The target was an ANTAR domain-containing protein from Mycobacteriaceae, and the sequence used may represent only one domain. The binding site was a helical surface of hydrophobic and charged side chains, bordered by a loop near the N terminus.

Target sequence: MAFGRPSALTRGSYRDGRRTLCAAEGVLAALQHCSLDDAFLDIIGTARRHNVAPLRLATALVSRVQGDPDQESDEAVTIAIDEAWGPLLTNSTQRAAAEARS

Starting minibinder, 81 residues: SPEETYAAFVKFMEKYIALYEAADEEGQKKVAKDFFYAFMRLADGEDPEVVRKIVQEQKEKYKGNPKALKLLKEVEFLIIP

Backbone model:
């Protein structure tokens, strides 16, 4: 039974979550050439459509872009990223490869 | 205290709903984002069940107000354990 974690863990989940959500917004804004506010709404809307926690979604997106191993245990989060941004992420890889050639 | 926490959330909700209602379509995107981030700050360190109950009570208070409900729906998934 999980119960009362230290207050540092509780505070850490929102503080780290805010930092990660900002990063995810920047990723999407750069890839979609949209405003940060549009990127925010895209993240929250995607989270709602797939019934996943928005901070978990943001964390997983940033990890995917950084090339980190996917440590997300919730398949729904992975599906949400692929469905919402899969083509975008594939296109960014092709764009980065083209830039590296120059 | 619980009473102080509740009062803070009520004032918080009133502030952002008013800003949201006053904003044009583009401004509403910014207000919604500011609301979400400010909600995280206000909820930080609080008991998640207390925050969830507050959000549900605010949804009932504003059930005739679609803009208020839209803002509240944005933060509901933050407080899911």
């Amino acid at each position: 039974m999980a119960f009362g974690r230290p207050s540092a863990l509780t505070r850490g989940s929102y503080r780290d979550g805010r930092r990660t959500l900002c990063a995810a917004e920047g990723v999407l804004a750069a890839l979609q050439h949209c405003s940060l506010d549009d990127a925010f709404l895209d993240i929250i809307g995607t989270a709602r459509r797939h019934n996943v926690a928005p901070l978990r979604l943001a964390t997983a997106l940033v990890s995917r872009v950084q090339g980190d191993p996917d440590q997300e245990s919730d398949e729904a989060v992975t599906i949400a990223i692929d469905e919402a941004w899969g083509p975008l992420l594939t296109n960014s890889t092709q764009r980065a490869a083209a830039e590296a050639r120059s | 205290s619980p009473e102080e926490t509740y009062a803070a959330f009520v004032k918080f909700m009133e502030k952002y709903i008013a800003l949201y209602e006053a904003a044009d379509e583009e401004g509403q995107k910014k207000v919604a984002k500011d609301f979400f981030y400010a909600f995280m700050r206000l909820a930080d360190g609080e008991d998640p069940e207390v925050v969830r109950k507050i959000v549900q009570e605010q949804k009932e208070k504003y059930k005739g107000n679609p803009k208020a409900l839209k803002l509240l729906k944005e933060v509901e998934f933050l407080i899911i354990p």

All structures here were predicted, and every binding outcome was calculated from their interfaces rather than measured.

At the start, helix 2 of the binder laid F36, Y37 and M40 across the site, while its K29 and K33 paired with acidic target residues. Helix 4 added E74, F77 and L78. This was the first running best, and each design was made from, and compared with, the running best at that point. Substitutions always refer to the binder.

## Design 1: D44→Y

D44→Y was strongly disfavored by the calculation. The aspartate, near the end of helix 2, had rested against target Y14, but the variant could not be placed reliably. A bulky ring may have fitted poorly there, or the carboxylate may have been missed.

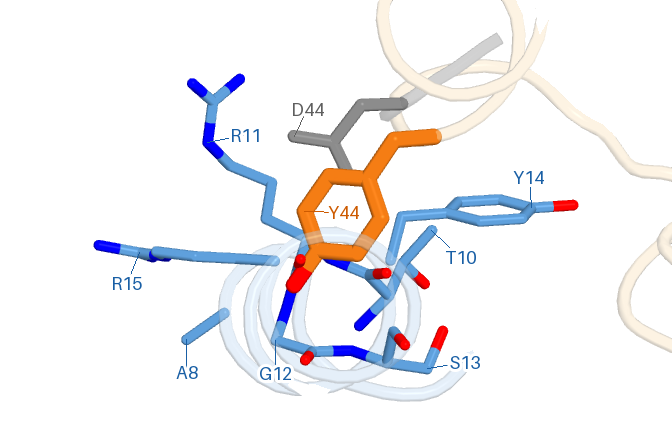
D44→Y overlaid on the earlier pose near target R11, G12 and Y14, with the old side chain gray, the new one orange and target residues blue. In every panel, a dashed line is a polar contact in that particular model; the text counts only contacts that most of the models share.

## Design 2: F36→L, D44→W, F77→R

Combining F36→L, D44→W and F77→R left the design far behind in the prediction, with no dependable pose. Binder F36 had covered target L21, F40, I44 and P54, and binder F77 had met target A47, R48 and P54. Losing both rings, or adding bulk beside target Y14, could have been responsible.

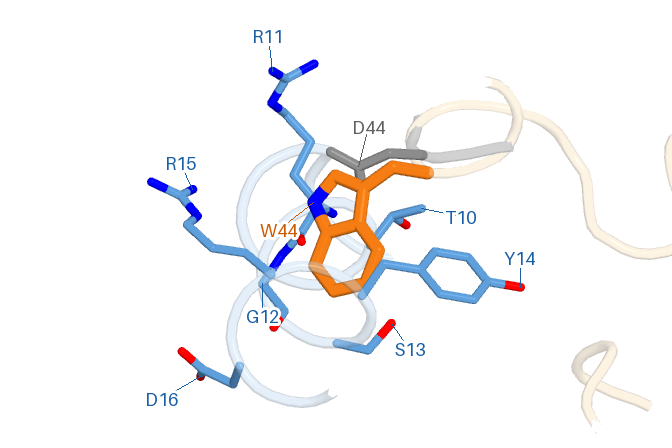
D44→W superimposed on the earlier pose, beside target T10 through D16.

## Design 3: K30→N

K30→N was predicted to bind worse. Both side chains at this helix 2 position only grazed target D37. Elsewhere, contacts formed with target S7 and R11, while binder E74 left target I44. These changes did not clearly explain the decline.

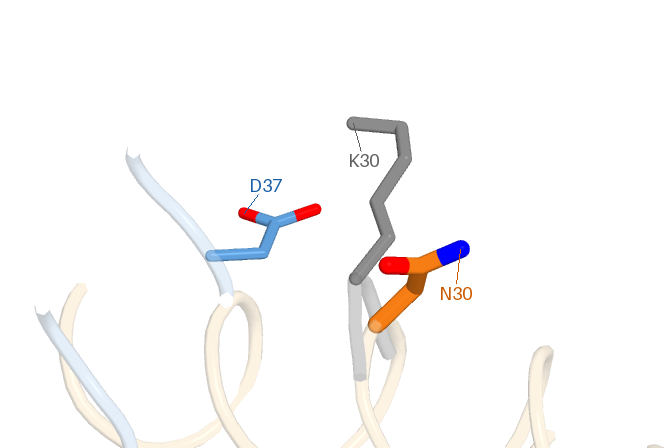
K30→N beside target D37.

## Design 4: K33→V, F36→R, L78→I

With K33→V, F36→R and L78→I, predicted affinity decreased sharply, and the binding arrangement became uncertain. Binder K33 had formed salt bridges with target E25 and D37, which valine cannot do. Arginine brought a charge to the hydrophobic position 36, and isoleucine reshaped a side chain that had touched target Y14 and L55. Any of these could have contributed.

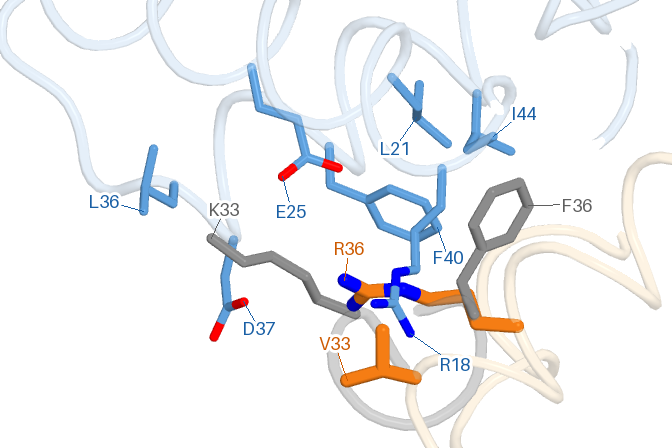
F36→R and K33→V with target L21, E25, D37, F40 and I44.

## Design 5: K29→W, K30→N, E74→W

The calculation heavily disfavored K29→W, K30→N and E74→W together and gave no trustworthy pose. Binder K29 had paired with target D38 and leaned on target L41, while binder E74 had touched target I44. Losing the salt bridge plausibly hurt, although K30→N had already been unfavorable alone.

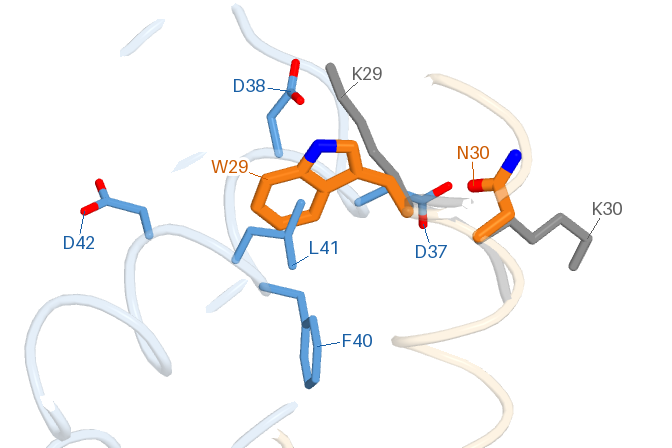
K29→W and K30→N placed on the earlier pose near target D37, D38 and L41.

## Design 6: I79→F, P81→V

I79→F with P81→V came out far ahead in the prediction and became the running best. Position 79, in helix 4, only brushed target Y14 before and after, and position 81, at the C terminus, held no consistent contact. Binder E74 also lost its packing on target I44. The contacts did not explain the gain, and neither substitution could be credited alone.

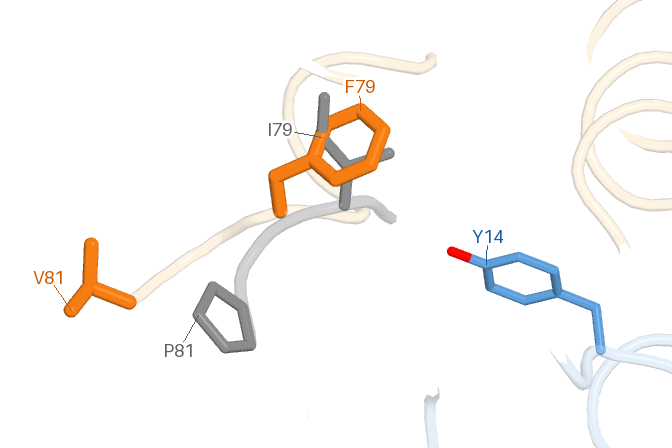
I79→F and P81→V shown with target Y14.

## Design 7: K33→E, D44→K, P48→I

The design carrying K33→E, D44→K and P48→I was predicted to bind much worse. It adopted a different pose, in which position 33 lost its salt bridges to target E25 and D37. Position 44 exchanged a hydrogen bond to the target Y14 backbone for a salt bridge with target D37, and position 48 moved from target R11 to Y14. The two charge reversals may have driven this rearrangement.

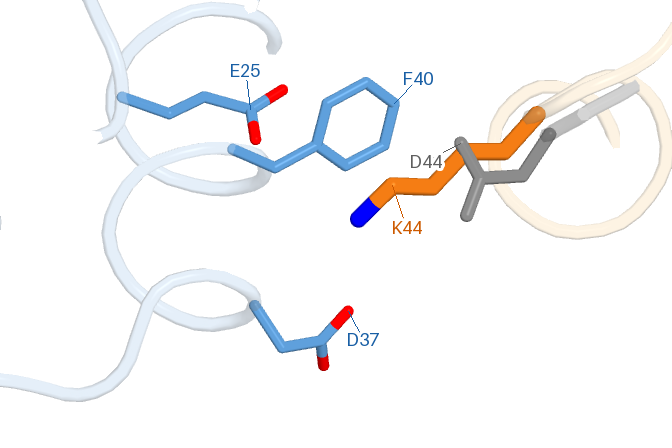
D44→K near target E25, D37 and F40, with the old binder overlaid on the new pose.

## Design 8: R41→W

R41→W lowered predicted affinity. The helix 2 arginine had lain against target R18, whereas tryptophan lay against target Y14. The new aromatic contact apparently did not make up for replacing a flexible, polar side chain.

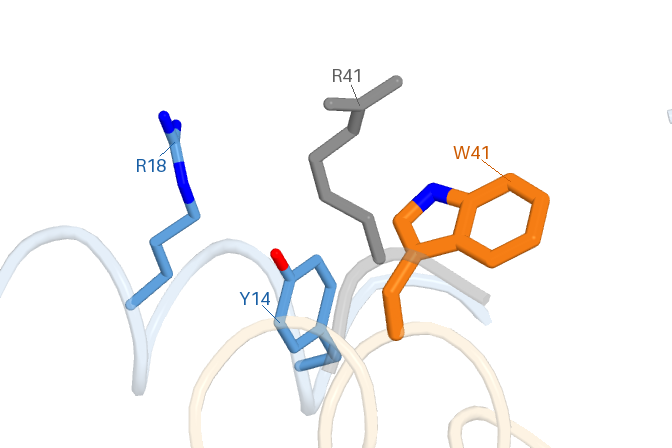
R41→W with target Y14 and R18.

## Design 9: K33→S, D44→I, G45→R

K33→S, D44→I and G45→R together fell far behind in the prediction, without a reliable placement. Serine could not replace the salt bridges of binder K33, nor could an isoleucine side chain hydrogen-bond to the target Y14 backbone. Binder G45 had bonded backbone to backbone with target G12, a close approach that arginine might have obstructed.

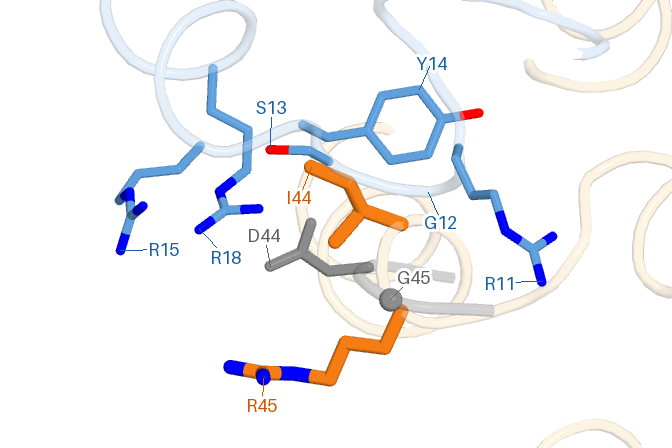
D44→I and G45→R mapped onto the earlier pose near target R11, G12 and Y14.

## Design 10: P48→Y

P48→Y caused a large decrease in predicted affinity. The helix 3 proline had rested on target R11, but tyrosine only skimmed target G4. The pose shifted, and the distant binder K29 lost its contacts with target D38 and L41. This suggested that extra bulk beside the target loop could disturb the opposite end of the interface.

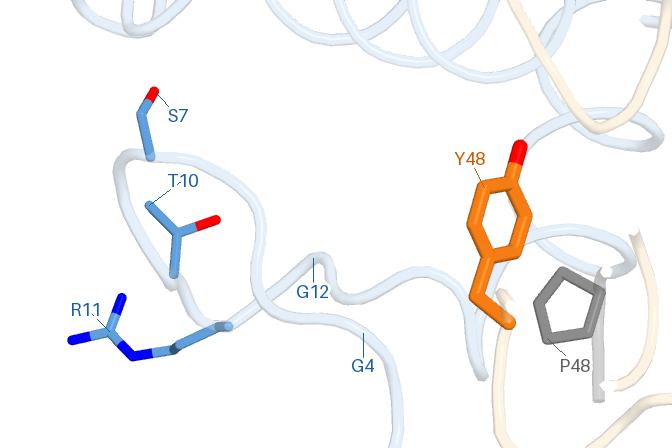
P48→Y near target G4, S7 and R11.

## Design 11: K33→R

K33→R was favored by the calculation and joined the running best. Lysine had formed salt bridges with target E25 and D37 and packed against target D37 and F40. Arginine kept the E25 bridge, gave up the D37 bridge and extended the packing to target E25 and L36. Its broad guanidinium group probably suited this partly acidic, partly hydrophobic patch by adding surface while preserving charge.

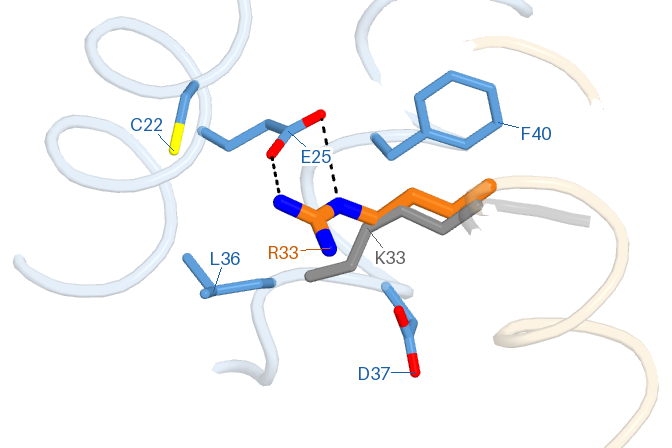
K33→R among target E25, L36, D37 and F40.

## Design 12: R41→D, D44→E

R41→D with D44→E left predicted affinity about the same, and the pair was not kept. Binder R41 had sat near the similarly charged target R18, and aspartate turned that encounter into a salt bridge. Position 44 moved from target R11 to touch S13 and hydrogen-bond with the Y14 backbone. Binder F77 lost contact with target P54, however, which may have offset the added polar contacts.

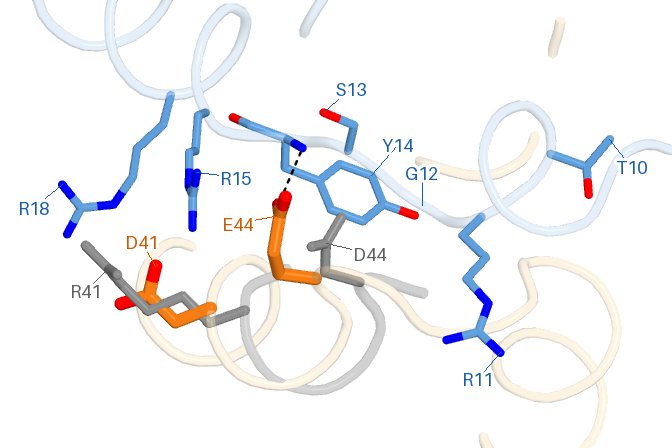
D44→E and R41→D with target R11, S13, Y14 and R18.

## Design 13: A32→G, E74→P, I80→V

A32→G, E74→P and I80→V together came out behind in the prediction. Binder I80, in the terminal loop, had covered target N51, V52 and A53, while the shorter valine reached only A53. Position 74 switched from target F40 to I44, and position 32 remained marginal. Glycine and proline tend to destabilize helices, so the cost could have come from the fold as well as from packing.

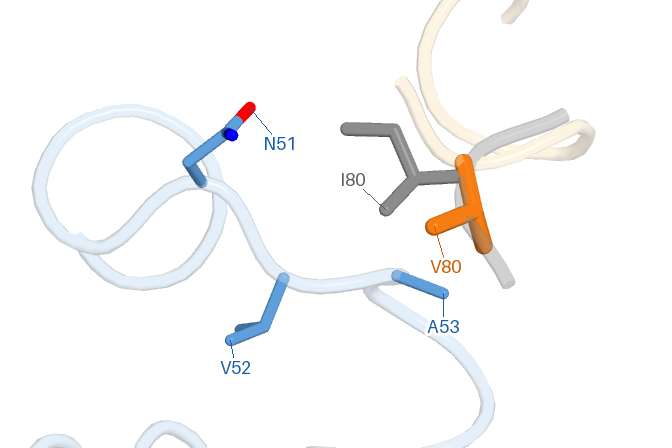
I80→V beside target N51, V52 and A53.

## Design 14: M40→Y, D44→L

Pairing M40→Y with D44→L was predicted to make binding much worse. Methionine had packed against target Y14, R18 and L55. Tyrosine touched target Y14, G17 and L55 and hydrogen-bonded to the S13 backbone, while position 44 moved from target R11 to T10 and Y14. Binder Y37 lost its hydrogen bond to the target C22 backbone. Leucine may have suited the polar loop poorly, but its effect was not isolated.

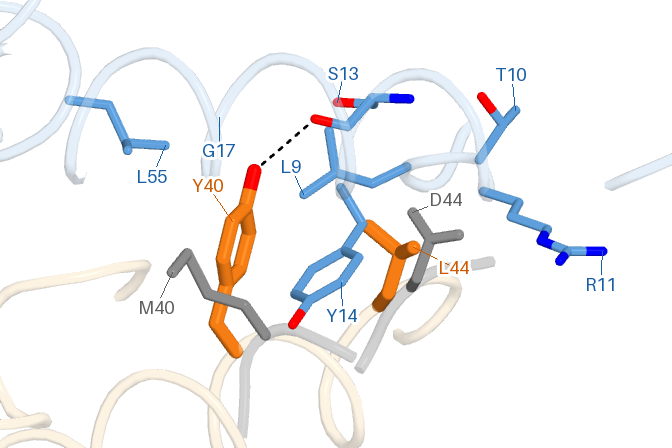
M40→Y and D44→L near target T10, S13, Y14, G17 and L55.

## Design 15: M40→Y, F77→L, V81→P

With M40→Y, F77→L and V81→P, predicted affinity increased, and all three entered the running best. Binder Y40 gave up methionine's contacts with target R18 and L55, but hydrogen-bonded to both the backbone and side chain of target S13 and packed along S13, Y14 and G17. Binder L77 kept target R48 and P54 and added I44, while the restored proline made only glancing contact.

Binder D44, retained this time, gained a backbone hydrogen bond with target G12. The contrast with design 14 suggested that the value of the tyrosine depended on the residues accompanying it.

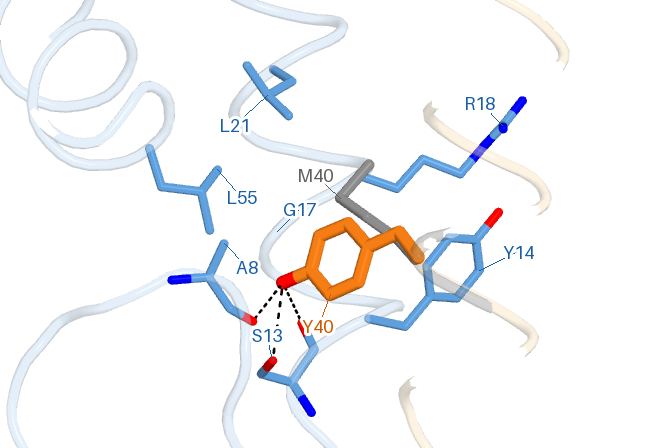
M40→Y with target S13, Y14, G17, R18 and L55.

## Design 16: E74→A

E74→A came out roughly level in the prediction and was not carried forward. Glutamate had by then only brushed target F40, L41 and I44, and alanine still brushed I44. The side chain seemed to contribute little in this setting.

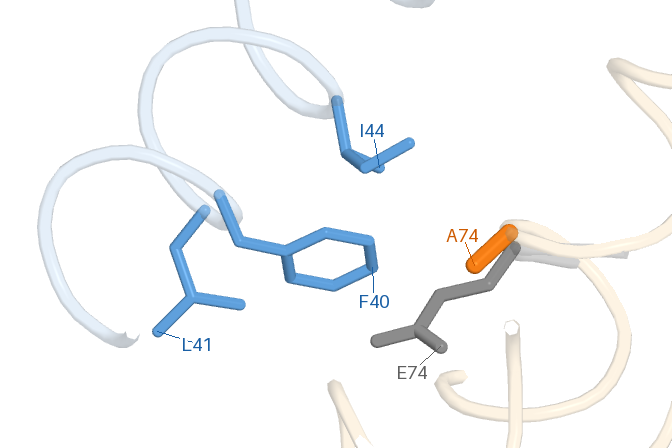
E74→A near target F40, L41 and I44.

## Design 17: K29→R, Y37→F, L78→F

The combination of K29→R, Y37→F and L78→F was strongly disfavored by the calculation. Arginine preserved the contacts with target D38 and L41. Without its hydroxyl, position 37 lost the hydrogen bond to target E25, and it also came away from target L21 and F40. Position 78 lost its backbone hydrogen bond with target L9. The two phenylalanines were therefore the likelier causes, although neither was tested alone.

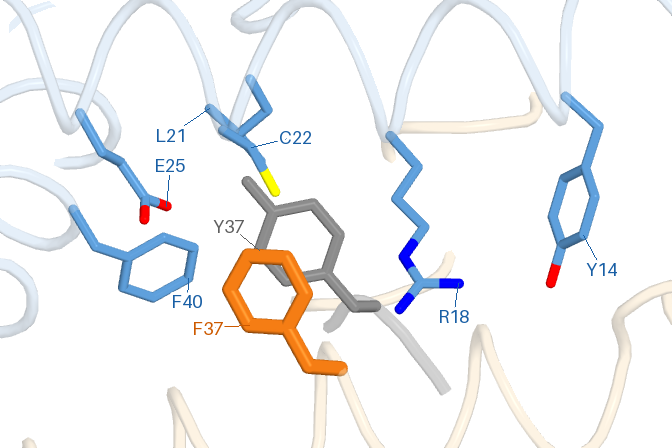
Y37→F among target R18, L21, C22, E25 and F40.

## Design 18: R33→K, Y40→M, D44→M

The design with R33→K, Y40→M and D44→M was predicted to bind worse. Lysine regained the salt bridge to target D37 but no longer packed against target E25 and L36. Position 40 lost its hydrogen bonds to target S13, and position 44 lost those to the backbone of target G12, S13 and Y14. Both methionines still touched target Y14, suggesting that packing alone was a poor replacement for this polar network.

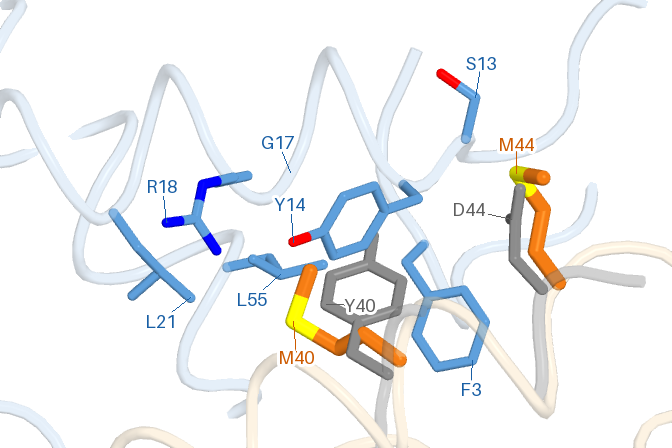
Y40→M and D44→M beside target S13, Y14 and G17.

## The overall best

Design 15 ranked highest in the series and was predicted to bind far better than the start. It differed from the start by K33→R, M40→Y, F77→L and I79→F, with position 81 back at proline.

Final sequence: SPEETYAAFVKFMEKYIALYEAADEEGQKKVARDFFYAFYRLADGEDPEVVRKIVQEQKEKYKGNPKALKLLKEVELLFIP

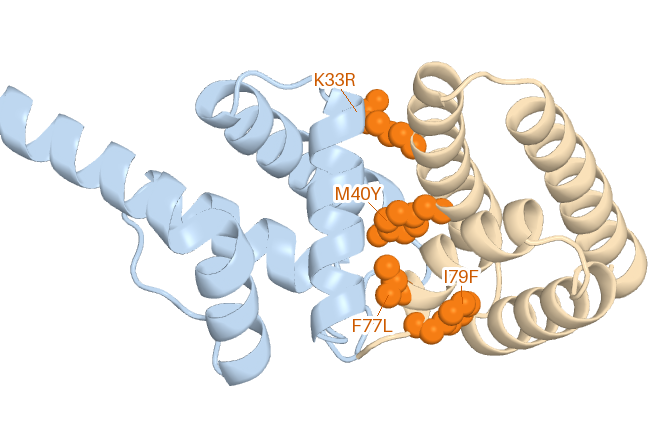
The whole final complex, with the target pale blue, the binder pale orange and side chains that differ from the start as orange spheres.

## What the target wanted from a binder

The predictions favored an interface carried mainly by helix 2. At one end, positive side chains met the target's acids: binder K29 paired with target D38, and arginine, preferred over lysine at position 33, paired with target E25. In the middle, the aromatic binder residues F36 and Y37 covered target L21 and F40, with the tyrosine also hydrogen-bonding to target E25. At the other end, binder Y40, D44 and G45 supplied hydrogen bonds along target R11 to Y14.

Hydrophobic residues completed the favored interface. Binder P48, V51 and F79 gathered around target L9, binder L77 met target I44, R48 and P54, and binder I80 covered target N51 to A53. Position 74 tolerated alanine, and an acidic pair at positions 41 and 44 made little difference.

Among single substitutions, the predictions disfavored large aromatics at binder positions 41, 44 and 48, and asparagine at 30. Less directly, the combined substitutions argued against removing the positive charge at 29 or 33, the ring at 36, the hydroxyl at 37 or the acidic side chain at 44.